An arginine on a helix of HmoA, a heme-degrading monooxygenase from Actinomycetes, sits at the centre of the site studied here. Several residues in the CDR3 loop of a 123-residue nanobody gather around it.

Target sequence: MILEVALIDIRPGEEEAFAAAYRKAHPIVRGTPGFRSIRMTRGVESPSRFVLLVEWDSVEAHLENFRASERFNEWRGLIGQYFAGPPLVEHFTDVPTDA

Starting nanobody: EVQVVESGGGLVQPGGSLRLSCAASGFSLTDYRNAIAWYRQAPGNQHERVAIIFGSGRTKYPDSVKGRFTISRDNAKNTGYLQMNSLKSEDTAVYYCARYRFELRSDDNYIYWGQGTQVTVSS

The two are predicted to dock like this:
Amino acid sequence: MILEVALIDIRPGEEEAFAAAYRKAHPIVRGTPGFRSIRMTRGVESPSRFVLLVEWDSVEAHLENFRASERFNEWRGLIGQYFAGPPLVEHFTDVPTDA
Amino acid sequence: EVQVVESGGGLVQPGGSLRLSCAASGFSLTDYRNAIAWYRQAPGNQHERVAIIFGSGRTKYPDSVKGRFTISRDNAKNTGYLQMNSLKSEDTAVYYCARYRFELRSDDNYIYWGQGTQVTVSS
């Protein structure tokens, strides 16, 4: 399991339009082979800053099945206009808490 | 400098075969951030991706060519290949090799195109 973390800064004043666009767009991501879960979060201290959290089977599932697909073009076409700058996208694994 | 250079296009009869080559330079074919893809464009149409091979070695094809086209690579030569079998008249197009680069600190993909090679399937 891999966690994709995308830090997305939104142009001030466009946050509600972005959130509405996300609600329309998120099923596109859900349909991707190797997808597990998606959650969009909004900053409390910085309300124009959003963090998208997507669980994938692997980094390859994210890149090969989503980023390299028409699903990605559809997703970006719905939400990309609101970005204040390029999102920062990285992948993380769990730090175990019990053996 | 990142480059991809295609070769191997030509005229072939329906049912025939061709093998296209894609000489890559300036990047590694096995890096997970890179992929090699083949696209084609017939006059009046948009580009259609017909094959992709990822750094992992996984491949994908659209239904229009699945079972007839095979993408492969030779890592030692940094070269990709497209084997096209059972060619049909609708496969006539300019074929382009392309490099995808998955940018990890952005949601953008960068695509670097070759110049294209003509494939003509006619009786």

Every structure and binding outcome below is computed, and none has been checked by experiment. Residues are numbered sequentially along each chain, not by an antibody scheme.

In the starting model, CDR1 and CDR2 lie along the target's helical stretch from Val59 to Ala68. CDR3 meets the central arginine, Arg67, and reaches on to target Arg76 and Glu90. Each design makes one edit to the current lead, initially the starting nanobody.

## Design 1: position 54

The edit is phenylalanine 54 to histidine in CDR2, where the original ring rests against target Glu64 and Ala68. With histidine introduced, predicted affinity falls sharply. The model finds no reliable binding pose, perhaps because a smaller, more polar ring covers this helical surface poorly.

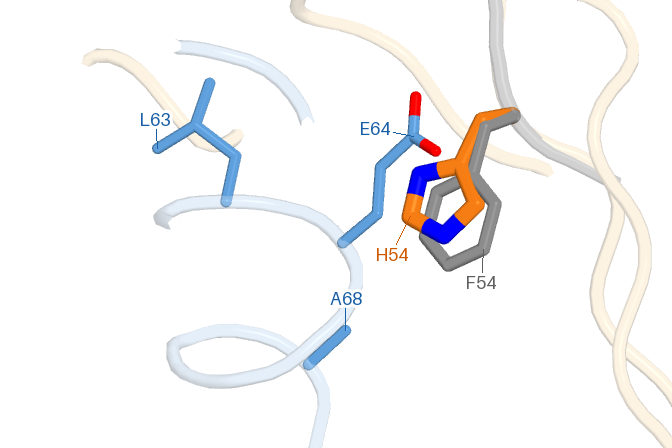
Phenylalanine 54 (gray) to histidine (orange), overlaid on the lead's pose, with target Leu63, Glu64 and Ala68 in blue. In every panel, a dashed line is a polar contact in that particular model; a bond that most other predictions lack is treated as absent in the text.

## Design 2: position 60

Lysine 60 to serine shortens a CDR2 side chain that hydrogen bonds to target Asn65. Predicted binding stays about where it was, and the current lead is kept. Serine makes no lasting contact, and binder Arg58 stops packing against target Glu64. The lost hydrogen bond probably adds little, as is common where water can substitute.

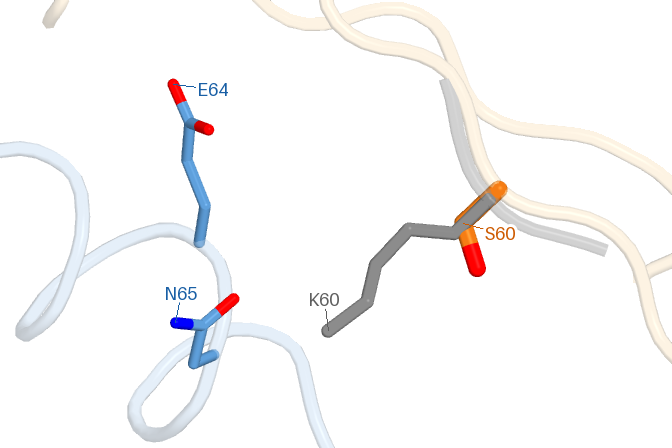
Lysine 60 to serine, beside target Glu64 and Asn65.

## Design 3: position 56

Serine 56 to phenylalanine replaces a CDR2 residue hydrogen bonded to target Glu64. The edit seems to hurt modelled binding badly, and no convincing pose emerges. A bulky ring has no hydroxyl to offer the glutamate and may also crowd the helix.

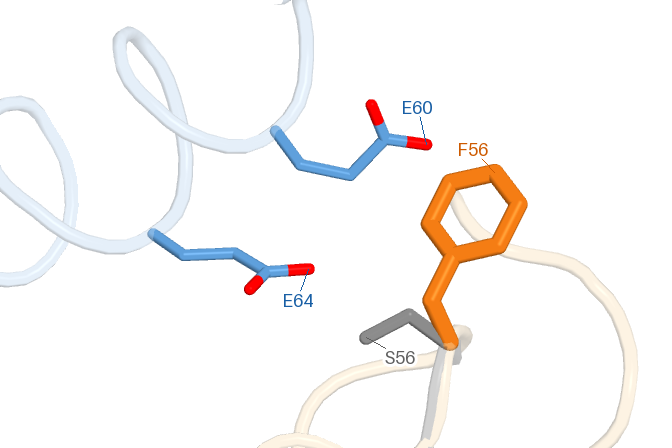
Serine 56 to phenylalanine, overlaid on the lead's pose near target Glu60 and Glu64.

## Design 4: position 102

Phenylalanine 102 to tyrosine adds a hydroxyl to a CDR3 ring nestled against target Leu63, Arg67 and Ala68. The computed verdict is an impaired binder. Its placement is uncertain, but the hydroxyl may lack either room or a polar partner.

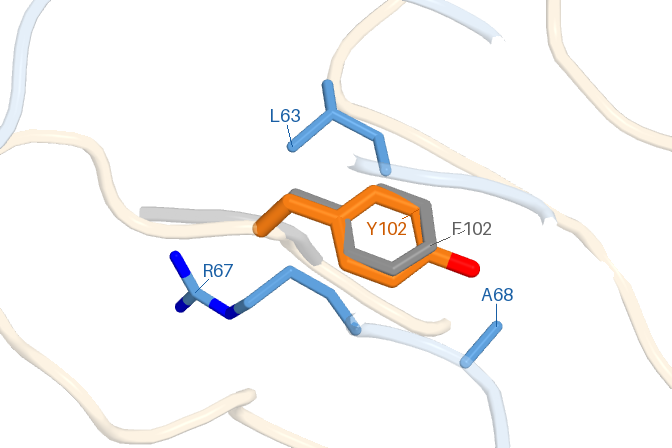
Phenylalanine 102 to tyrosine, with target Leu63, Arg67 and Ala68.

## Design 5: position 54

Phenylalanine 54 to lysine puts a flexible, positive side chain where the ring meets target Glu64 and Ala68. As far as predicted binding goes, this is strongly detrimental. The model cannot place the binder with confidence. Any attraction to the nearby glutamate apparently fails to replace the ring's packing.

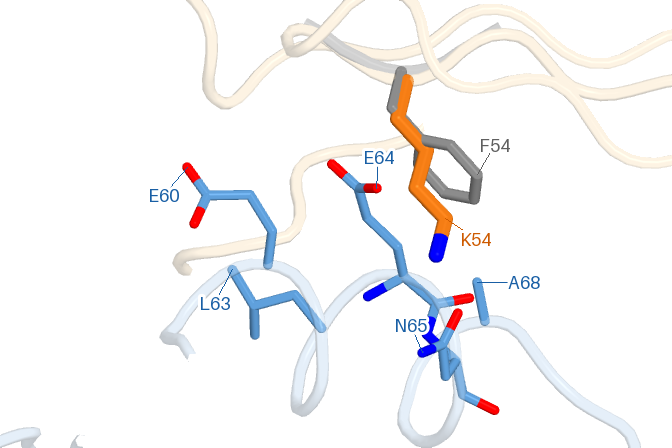
Phenylalanine 54 to lysine, overlaid on the lead's pose near target Glu60, Glu64 and Ala68.

## Design 6: position 54

Phenylalanine 54 to leucine swaps the ring on target Glu64 and Ala68 for a branched hydrocarbon. In terms of modelled binding, this is a large step backward from the current lead, with no dependable pose. Since histidine, lysine and leucine all fare badly, the position seems to need size, flatness and nonpolar character together.

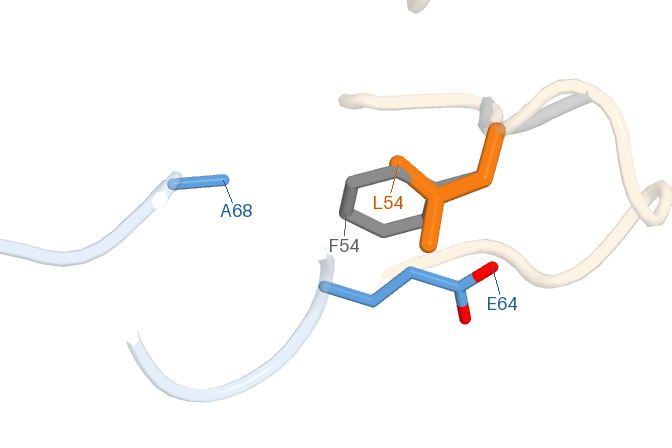
Phenylalanine 54 to leucine, overlaid on the lead's pose beside target Glu64 and Ala68.

## Design 7: position 102

Phenylalanine 102 to leucine removes the aromatic ring that touches target Leu63, Arg67 and Ala68. With leucine in place, predicted affinity falls. The pose is too uncertain to read contacts from, though leucine plausibly fills less of the space.

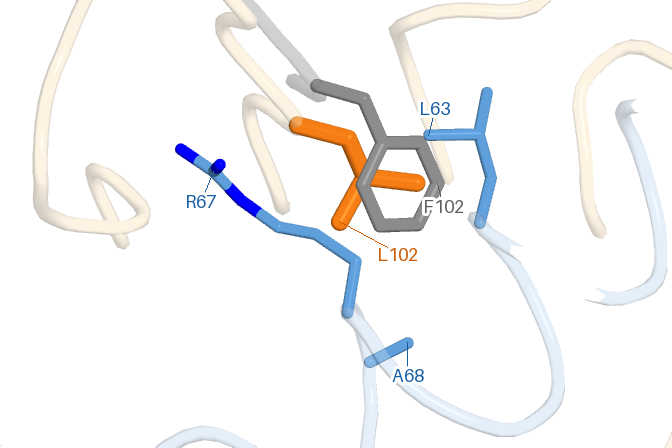
Phenylalanine 102 to leucine, with target Leu63, Arg67 and Ala68.

## Design 8: position 105

Arginine 105 to leucine takes the charge from a CDR3 residue that forms a salt bridge with target Glu90. Computed binding stays put, as does the current lead. Leucine packs against Glu90, and its backbone hydrogen bonds to that of target Val89. These contacts along the strand may offset the lost bridge.

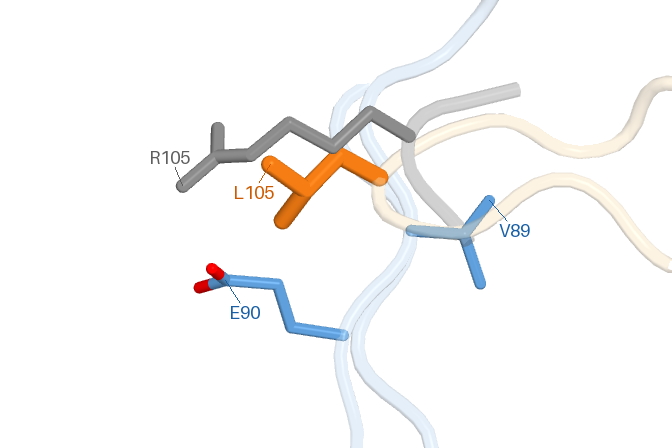
Arginine 105 to leucine, beside target Val89 and Glu90.

## Design 9: position 108

Aspartate 108 to glutamate lengthens a CDR3 residue that has a salt bridge to target Arg76 and a backbone hydrogen bond to target Arg67. The edit seems to help predicted binding, and this design becomes the current lead.

Glutamate keeps the backbone bond but trades the bridge for packing against target Pro86. Elsewhere, binder Tyr100 gains a hydrogen bond to the Arg67 backbone, binder Arg105 packs against target Glu90, and binder Arg58 loses its packing on target Glu64. The extra methylene may let the loop settle more comfortably.

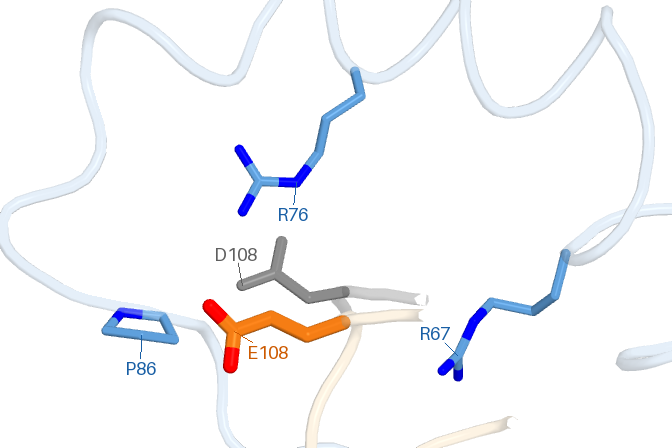
Aspartate 108 to glutamate, with target Arg67, Arg76 and Pro86.

## Design 10: position 100

Tyrosine 100 to phenylalanine strips the hydroxyl from a CDR3 residue that bonds to the backbone of target Arg67 and rests on target Ala68. The predicted verdict is an improved binder, so the edit is carried forward. The hydrogen bond disappears while the Ala68 packing remains. That bond may not have repaid the cost of pulling the hydroxyl out of water.

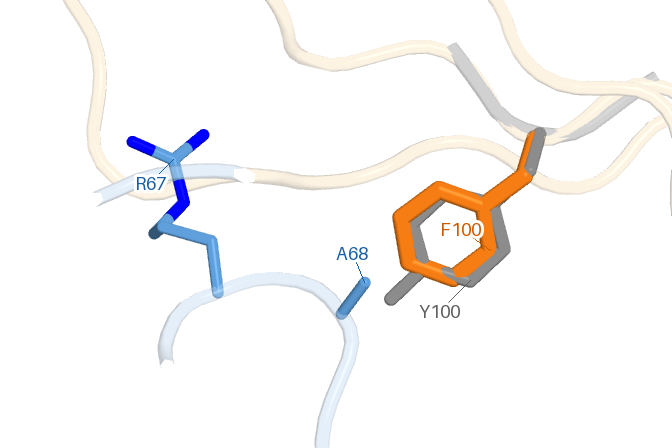
Tyrosine 100 to phenylalanine, beside target Arg67 and Ala68.

## Design 11: position 106

Serine 106 to threonine adds a methyl group to a CDR3 residue whose backbone hydrogen bonds to target Arg67. For modelled binding, the edit is neutral, and it is not kept. The bond persists, presumably because it does not involve the side chain. Binder Arg105 gains a backbone bond with target Val89 and binder Asp107 gains packing on target Phe72, without evident benefit.

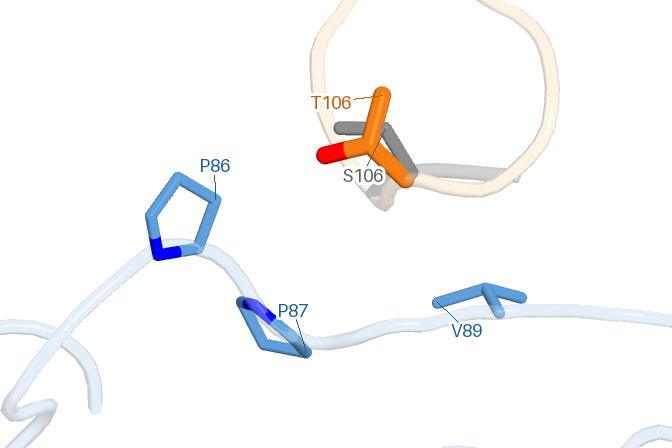
Serine 106 to threonine, near target Pro86, Pro87 and Val89.

## Design 12: position 105

Arginine 105 to glutamate reverses the charge of a residue that lies against target Leu88 and Glu90 and forms a salt bridge with the latter. Predicted binding drops far behind that of the current lead.

Glutamate only grazes target Pro86 through Val89. Binder Asp107 loses its bridge to target Arg76, and binder Glu108 leaves Pro86. Because uncharged leucine is tolerated in an earlier lead, repulsion from Glu90 is a likelier cause than the missing positive charge alone.

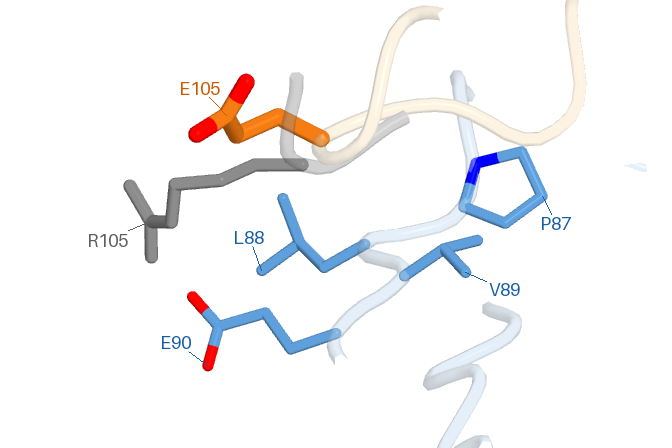
Arginine 105 to glutamate, with target Pro87, Leu88, Val89 and Glu90.

## Design 13: position 33

Arginine 33 to leucine changes a CDR1 residue with no consistent target contact. With leucine introduced, predicted affinity rises, and this design becomes the current lead. Leucine merely brushes target Leu63, so contacts do not explain the gain. Removing a charge beside a nonpolar patch is one possible reason.

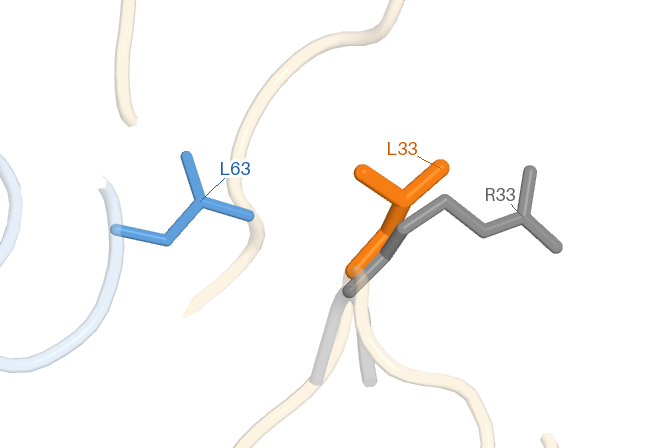
Arginine 33 to leucine, near target Leu63.

## Design 14: position 108

Glutamate 108 to aspartate restores the starting residue where glutamate touches target Pro86 and bonds through its backbone to target Arg67. Computed binding goes down, so glutamate stays. Aspartate keeps the backbone bond and regains the bridge to target Arg76, but it leaves Pro86, and binder Asp107 stops packing against Arg76. In both directions, the fit of the longer side chain appears to outweigh an extra salt bridge.

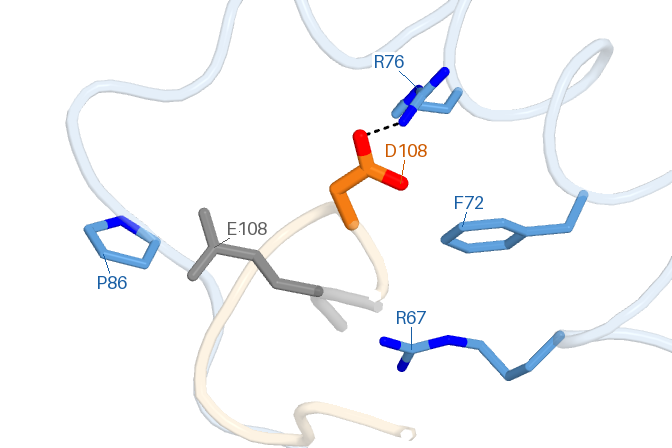
Glutamate 108 to aspartate, with target Arg67, Phe72, Arg76 and Pro86.

## Design 15: position 102

Phenylalanine 102 to leucine now comes in the updated lead, where the ring still meets target Leu63, Arg67 and Ala68. The edit seems to hurt predicted binding severely.

Leucine reaches Arg67 and Ala68 but misses Leu63. Binder Glu103, Leu104 and Asp107 gain contacts with target Arg67, His91 and Arg76 respectively, while binder Arg105 and Glu108 lose their packing on target Glu90 and Pro86. This reshuffling suggests that the ring both covers the helix and holds CDR3 in position.

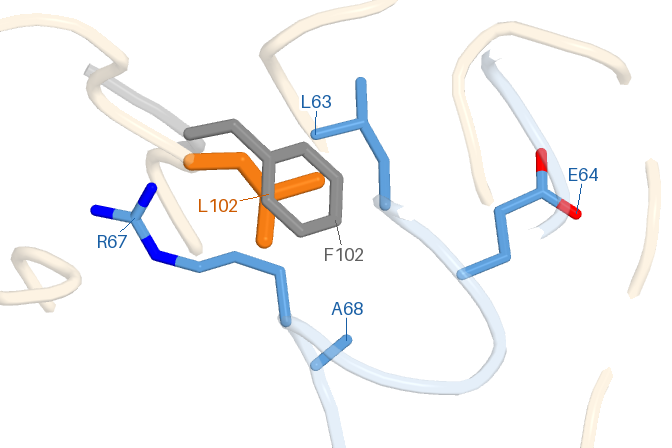
Phenylalanine 102 to leucine, with target Leu63, Glu64, Arg67 and Ala68.

## Design 16: position 103

Glutamate 103 to proline alters a CDR3 residue in only glancing contact with target Arg67. The modelled verdict is a greatly impaired binder, without a trustworthy pose. Proline restricts the backbone and removes its amide hydrogen, so it may distort the loop next to binder Phe102.

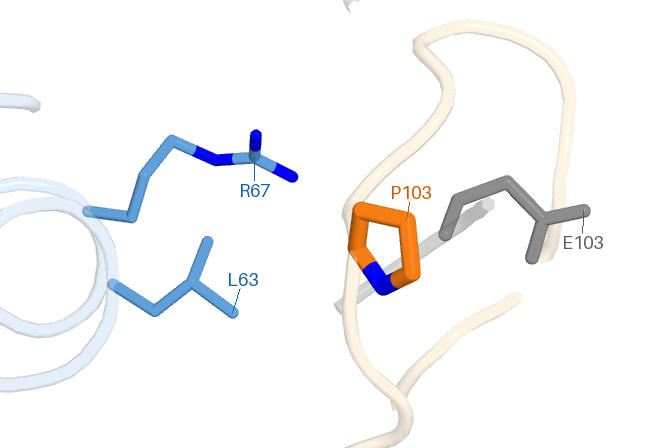
Glutamate 103 to proline, overlaid on the lead's pose near target Leu63 and Arg67.

## Design 17: position 32

Tyrosine 32 to valine shrinks a CDR1 side chain lying across target Val59 and Leu63. As far as predicted binding goes, the edit is highly detrimental. Valine touches target Glu60 instead, and is probably too short to cover the two nonpolar residues.

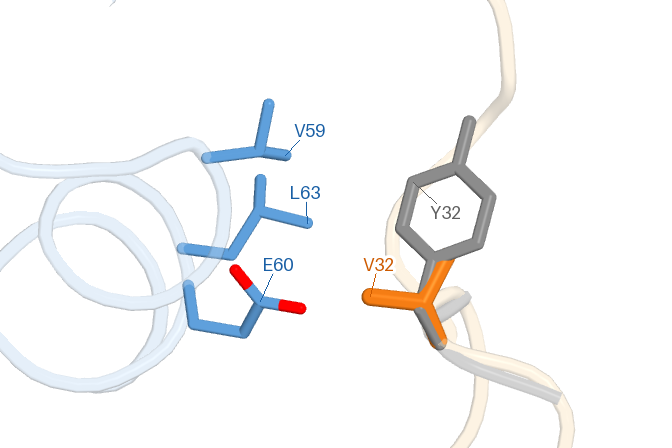
Tyrosine 32 to valine, with target Val59, Glu60 and Leu63.

## What the target favors

The best overall is design 13, which combines aspartate 108 to glutamate, tyrosine 100 to phenylalanine and arginine 33 to leucine. It is predicted to bind far better than the start, with a confidently modelled interface.

Final sequence: EVQVVESGGGLVQPGGSLRLSCAASGFSLTDYLNAIAWYRQAPGNQHERVAIIFGSGRTKYPDSVKGRFTISRDNAKNTGYLQMNSLKSEDTAVYYCARFRFELRSDENYIYWGQGTQVTVSS

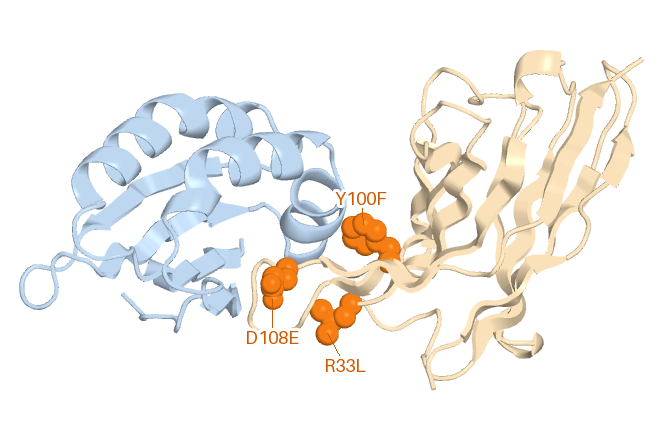
The final complex, with the target pale blue, the binder pale orange and side chains that differ from the start as orange spheres.

The predictions favor aromatic rings along the target's helix from Val59 to Ala68, supplied by binder Tyr32, Phe54, Phe100 and Phe102. Phenylalanine outperforms tyrosine at 100 and 102, and aliphatic replacements fall short at 32, 54 and 102. Nearby, leucine is preferred to arginine at binder position 33.

Around these rings, the models favor a small hydrogen bonding residue at binder position 56, facing target Glu64, and glutamate at 108, reaching target Pro86. Binder Ser106, Glu108 and Asn109 hydrogen bond to target Arg67, and binder Asp107 pairs with target Arg76, though positions 107 and 109 are untested. Binder positions 60 and 106 tolerate the edits tried, and 105 accepts arginine or leucine.

The predictions argue against a negative charge at binder position 105 opposite target Glu90, a bulky ring at 56 and proline at 103. On this surface, they tend to reward well-fitted packing over one more hydrogen bond or salt bridge.